Designing a nanobody against a Dinoroseobacter divalent-cation tolerance protein

The target, a putative divalent-cation tolerance protein from Dinoroseobacter: MTEALAPETPLHLSVTCPDVETAKLLGRRALSARLVACANVLPGVSSLYWWQGTLCEDAEVLLSFKTLERHRTALAALIAQGHPYELPAITWIPVAMSDDLVAWITAETEG

The starting nanobody, numbered sequentially along its chain: QVQLQESGGGLVQPGGSLRLSCAASGTLSDRLYLGWYRQAPGKERELVASIIRDGFLDYAESVEGRFTISRDNVKNTLYLQMNSLKPEDTAMYYCRDEETGSWGQGTQVTVSS

The predicted pose of the binder on its target:
């Protein structure tokens, strides 16, 4: 049984992007919408995967956010809408954080 | 599961105005991300406007300055105020819950000279 996350649960939500410009654009949109407290942009990712029987390798950029579970669905939808891929690899994990960091994330995502 | 129903469409002359409403059912008062789309005959459905939470608004270039998206969270209703209407705005208009992908039934807007 998958356990539902409480709305205040802090999350890291991540997606790979084709380049830094795309990652920053999506990051700025998420910040402007107050769905995240922070966006980290990490270039230098080598993505290896199978596509239609061919092993592919692409250079990508990792975009990662700090947010709360209550914002996850809207954030994922916003990223998907603006993302150049048909199926962007949007993933998230719950994360333990200090009380002060959670308070900061909460305040920055209150709208 | 959300259910959406649009209303407010109709026939209007160029330069006129209409306000579309989209009523939502269920537990949608917490929905953060909603949008209006339109589909003209023979064309693909396109995003017209979207709204997140406290008024993070995004508009298609073709309607910017003329259309205004808004929401009333007490009534659980999404609005699209359409001003300075042009014949090219003629289309079936749909509201969408962007988080679930759910669509309304659509309401026809016809702008004719």
């Amino acid at each position: 049984m998958t356990e539902a996350l409480a709305p205040e649960t802090p999350l890291h939500l991540s997606v790979t992007c084709p380049d830094v410009e795309t990652a920053k654009l999506l990051g700025r949109r998420a910040l402007s919408a107050r769905l995240v407290a922070c966006a980290n942009v990490l270039p230098g990712v080598s993505s290896l995967y199978w596509w239609q029987g061919t092993l592919c390798e692409d250079a990508e950029v990792l975009l990662s956010f700090k947010t709360l579970e209550r914002h996850r669905t809207a954030l994922a939808a916003l990223i998907a809408q603006g993302h150049p891929y048909e199926l962007p690899a949007i993933t998230w994990i719950p994360v333990a954080m200090s009380d002060d960091l959670v308070a900061w994330i909460t305040a920055e995502t209150e709208g | 599961q959300v259910q959406l129903q649009e209303s407010g469409g109709g026939l209007v002359q160029p330069g006129g105005s209409l306000r579309l409403s989209c009523a939502a059912s269920g537990t949608l008062s917490d929905r953060l991300y909603l949008g209006w789309y339109r589909q003209a005959p023979g064309k693909e459905r396109e995003l017209v406007a979207s709204i997140i939470r406290d008024g993070f608004l995004d508009y298609a270039e073709s309607v910017e300055g003329r259309f205004t998206i808004s929401r009333d969270n007490v009534k659980n209703t999404l609005y699209l105020q359409m001003n300075s209407l042009k014949p090219e705005d003629t289309a079936m208009y749909y509201c969408r819950d962007e988080e679930t992908g759910s669509w309304g039934q659509g309401t026809q807007v016809t702008v004719s000279s």

All structures and binding effects here are computed, not measured.

Round 1. Q: Is Y to V at position 33 predicted to be favourable or unfavourable for binding? A: Strongly unfavourable. This CDR1 tyrosine rests against the target's helical A74, A77 and L78 and hydrogen-bonds to its Q81. With valine, the model cannot place the binder reliably, probably because so short a side chain cannot cover that patch. The starting design remains the baseline.

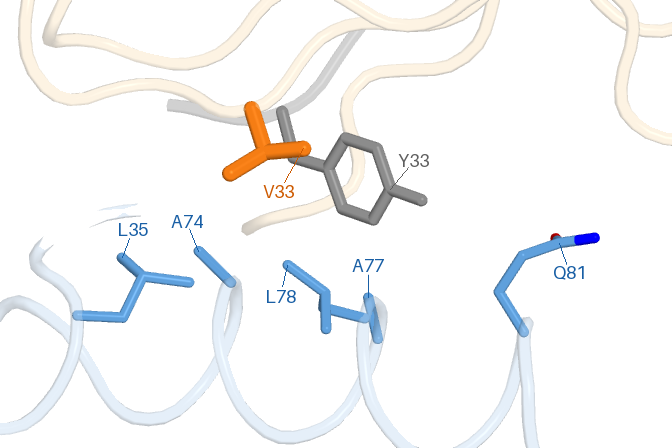
Y to V at position 33 near target A74, A77, L78 and Q81, with the old side chain gray, the new one orange and target residues blue. The close-ups each come from a single predicted structure, whose polar contacts are dashed; a bond that most other predictions lack is treated as absent in the text.

Round 2. Q: Do Y to M at position 33, R to G at 53 and F to L at 56 tend to improve or spoil modelled binding? A: They spoil it badly, and no reliable pose emerges. Besides its tyrosine, the binder loses CDR2's R53, which hydrogen-bonds to the backbone of target A33, R34 and T109, and F56, which lies against target S32 and A33. No single edit can be blamed.

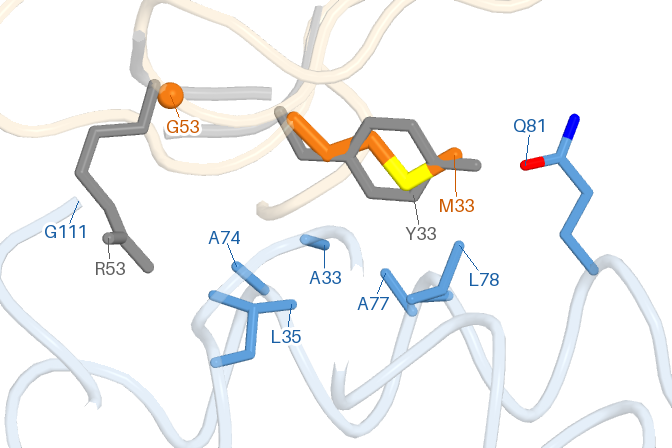
Y to M at 33 and R to G at 53, overlaid on the baseline pose near target A33, L78, Q81 and G111.

Round 3. Q: Suppose we change D to N at position 54. Would the predicted binder be poorer? A: Yes, much poorer, and its placement becomes uncertain. The binder's D54 makes no lasting target contact, so contacts don't explain this. Its charge might help organize CDR2.

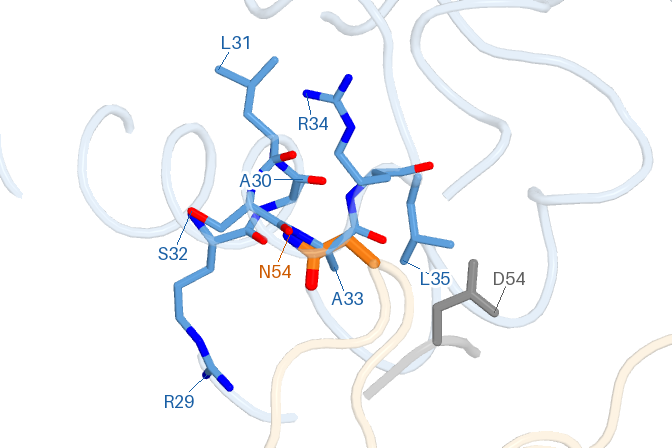
D to N at 54, overlaid on the baseline pose near target S32, A33 and R34.

Round 4. Q: Is G to S at position 55 expected to increase affinity? A: Yes, an increase is expected. Neither residue keeps contact with the target, so any benefit is presumably indirect: serine is less flexible than glycine and may steady CDR2. The edit joins the baseline.

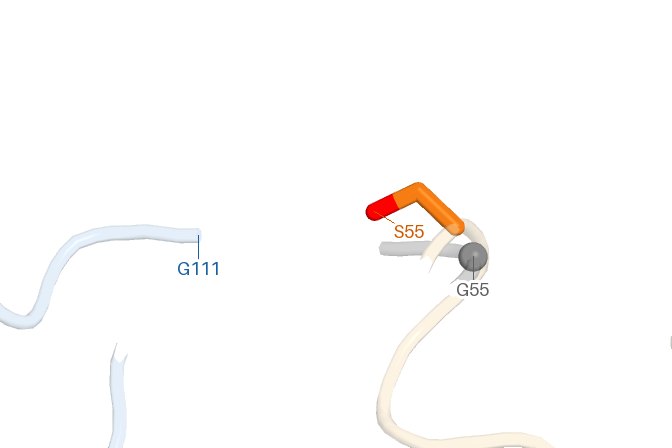
G to S at 55, with target G111.

Round 5. Q: With L to T at position 32, F to D at 56 and E to F at 99, would predicted binding suffer? A: Yes, severely, with no dependable pose. In the baseline, binder L32 touches target A74, F56 covers target S32 and A33, and CDR3's E99 sits against target T73 and A74, hydrogen-bonding to T73. Making greasy contacts polar and a polar contact greasy could each contribute.

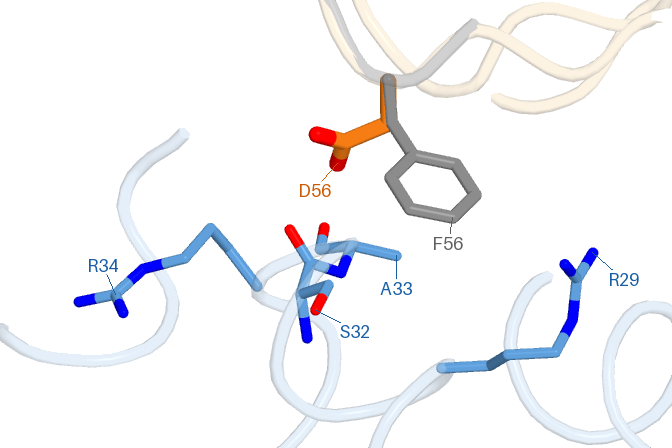
F to D at 56, overlaid on the baseline pose near target R29, S32 and A33.

Round 6. Q: Are L to V at position 32, Y to R at 33 and I to L at 52 favourable or unfavourable for computed binding? A: Very unfavourable, leaving the pose unresolved. Binder I52 normally nestles against target A33, L35 and L78, beside the patch that binder L32 and Y33 cover. A charged arginine seems ill suited to this nonpolar surface, though its effect isn't isolated.

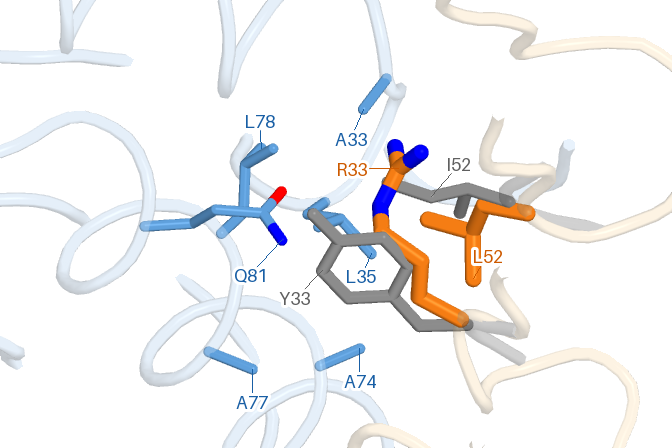
Y to R at 33 and I to L at 52, overlaid on the baseline pose near target L35, A74, L78 and Q81.

Round 7. Q: Does F to I at position 56 tend to improve or spoil modelled binding? A: It tends to spoil it. Isoleucine fails to hold the ring's contacts with target S32 and A33. Binder L57 newly meets target L78, but that apparently doesn't compensate, and the baseline keeps F56.

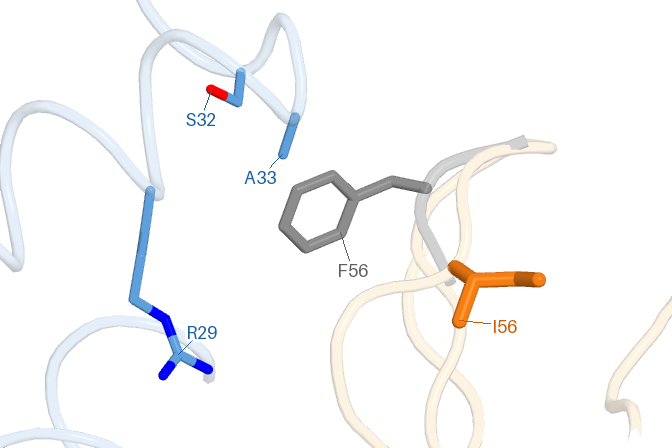
F to I at 56, with target R29, S32 and A33.

Round 8. Q: Suppose we instead change F to L at position 56. Would the predicted binder be poorer? A: Yes, poorer, and the model is unsure where it sits. Both aliphatic replacements fall short, suggesting that the small target residues S32 and A33 suit a broad, flat ring, and that greasiness alone isn't enough.

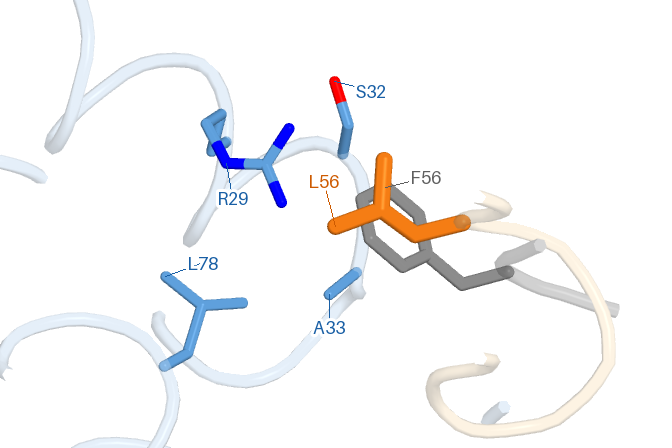
F to L at 56, with target R29, S32, A33 and L78.

Round 9. Q: Is E to M at position 98 expected to increase affinity? A: Yes, a gain is expected. This CDR3 glutamate only grazes target A77 and Q81. Methionine settles against Q81, and the binder's framework L47 now reaches Q81 too. A flexible, uncharged chain probably fits here without the cost of shielding a charge from water. M98 enters the baseline.

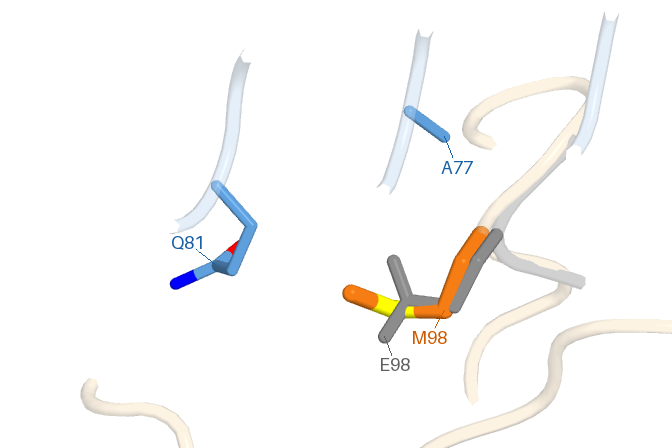
E to M at 98, with target A77 and Q81.

Round 10. Q: With L to P at position 32, I to F at 52 and F to I at 56, would predicted binding suffer? A: Yes, heavily, and no trustworthy pose remains. The binder gives up F56, which now also touches target R29, through an edit already unfavourable alone. Proline may also distort CDR1 near target A74, and a ring at 52 may crowd target L35.

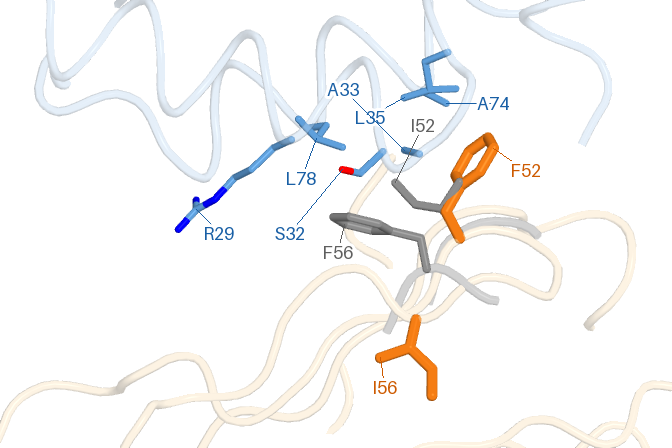
I to F at 52 and F to I at 56, with target R29, S32, A33, L35 and L78.

Round 11. Q: Is S to A at position 29 favourable or unfavourable for computed binding? A: Neither; it looks neutral. This CDR1 position has no steady hold on the target with either residue, which fits the hydroxyl being dispensable. The baseline keeps serine.

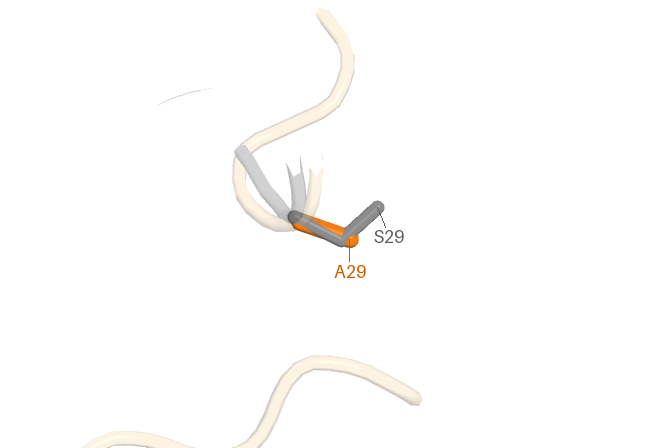
S to A at 29, with no target residue close enough to draw.

Round 12. Q: Do L to V at position 32, I to V at 52 and D to E at 58 tend to improve or spoil modelled binding? A: Together they improve it. Binder V32 still touches target A74, while V52 keeps target A33 and L35 but lets go of L78. Binder E58 preserves the aspartate's salt bridge to target R29. These contacts don't reveal which edit helps, and all three pass into the baseline.

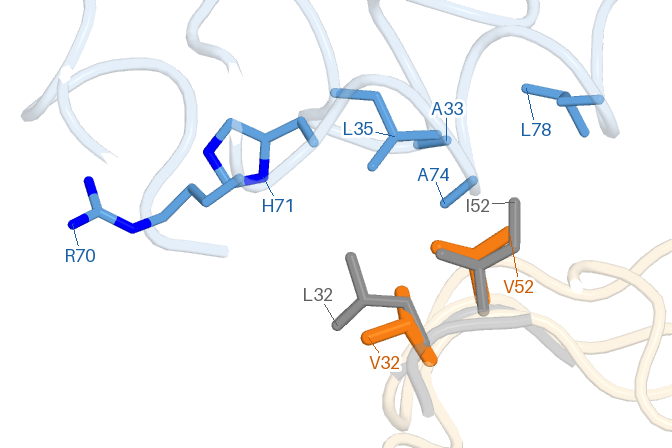
I to V at 52 and L to V at 32, with target A33, L35, A74 and L78.

Round 13. Q: Suppose we change M to Y at position 98. Would the predicted binder be poorer? A: Yes, a poorer one. Tyrosine still meets target Q81, but binder L47 loses its contact there. The rigid ring may leave less room for that shared fit, so methionine stays.

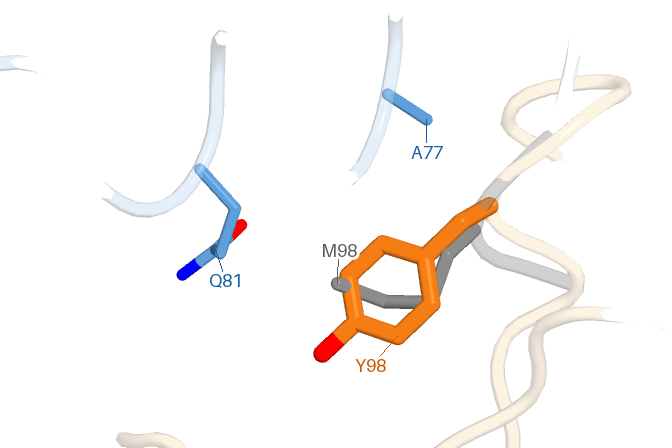
M to Y at 98, with target A77 and Q81.

Round 14. Q: Is R to L at position 53 expected to increase affinity? A: No; a large decrease is expected, with no credible pose. The baseline arginine hydrogen-bonds to target H71 and the backbone of A33, R34 and T109, and leans on G111. Leucine's side chain cannot donate hydrogen bonds, so the binder probably loses an anchor.

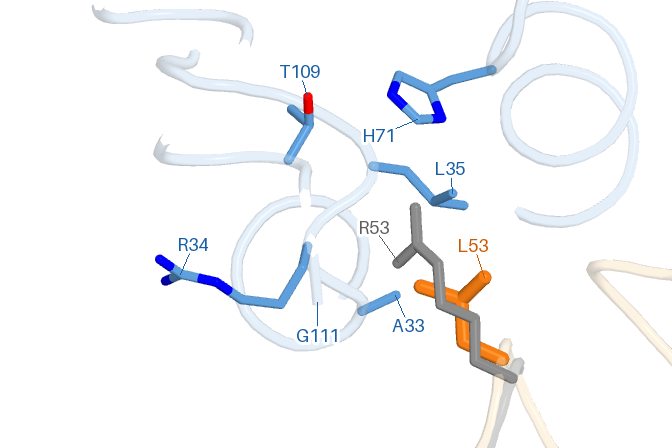
R to L at 53, overlaid on the baseline pose near target A33, R34, H71, T109 and G111.

Round 15. Q: With V back to I at position 52, would predicted binding suffer? A: No, it would hold steady. Isoleucine keeps target L35 and trades A33 for L78, apparently an even exchange. Valine stays, though it seems unlikely to explain the gain in round 12.

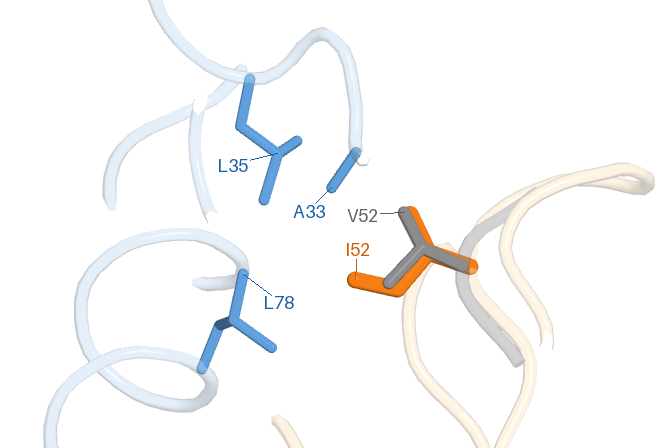
V to I at 52, with target A33, L35 and L78.

Round 16. Q: Is E back to D at position 58 favourable or unfavourable for computed binding? A: Unfavourable. Both acids form a salt bridge with target R29, so the contact alone doesn't explain it. Glutamate's extra methylene may allow a more relaxed geometry. E58 stays, and probably contributed to the gain in round 12.

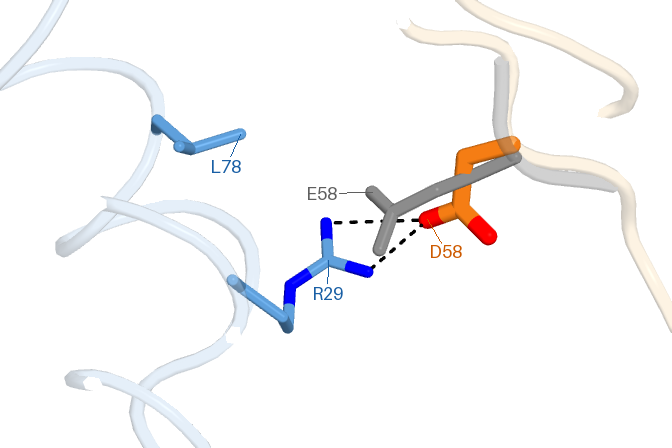
E to D at 58, with target R29 and L78.

Round 17. Q: Do R to V at position 53, F to R at 56 and E to Q at 99 tend to improve or spoil modelled binding? A: They spoil it severely, and the binder finds no convincing placement. It loses R53's hydrogen bonds, F56's ring and the charge of E99, which was hydrogen-bonding to the backbone of target A74. The new arginine might also repel target R29, but these effects can't be separated.

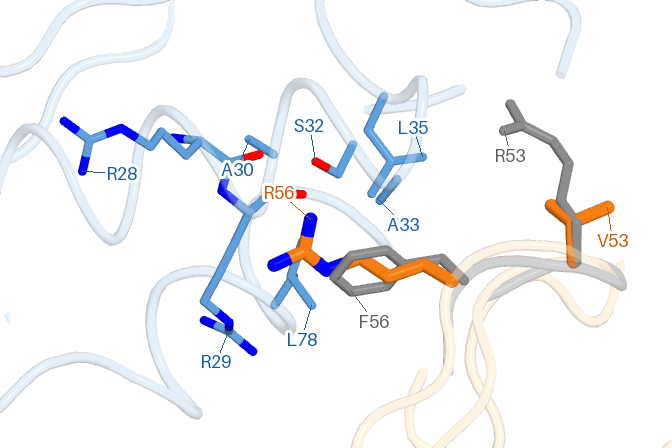
R to V at 53 and F to R at 56, overlaid on the baseline pose near target R29, S32, A33 and L35.

The best design is the round 12 baseline, which has a confidently modelled interface and is predicted to bind far better than the start. It carries L to V at 32, I to V at 52, G to S at 55, D to E at 58 and E to M at 98.

Its sequence: QVQLQESGGGLVQPGGSLRLSCAASGTLSDRVYLGWYRQAPGKERELVASIVRDSFLEYAESVEGRFTISRDNVKNTLYLQMNSLKPEDTAMYYCRDMETGSWGQGTQVTVSS

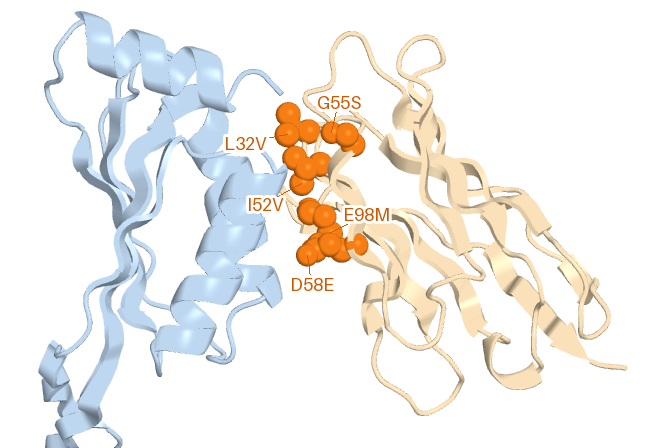
The final complex, with the target pale blue, the binder pale orange and side chains that differ from the start as orange spheres.

So what does this target want? In CDR2, the predictions favor arginine at 53 for hydrogen bonds to the target's backbone and H71, phenylalanine at 56 over target R29, S32 and A33, and glutamate at 58 paired with target R29. Either valine or isoleucine at 52 suits target L35. They also favor aspartate at 54 and serine at 55, although neither showed a steady target contact.

Elsewhere on the binder, they favor tyrosine at 33 against target A77 and L78, and methionine at 98 against target Q81, which framework L47 also touches and Y37 hydrogen-bonds. Binder V32 by target A74, and E99 by target T73 and A74, complete the interface, though neither was tested alone.

The predictions argue against shrinking binder Y33, replacing R53 or F56 with aliphatic side chains, neutralizing D54, shortening E58, or putting glutamate or tyrosine at 98.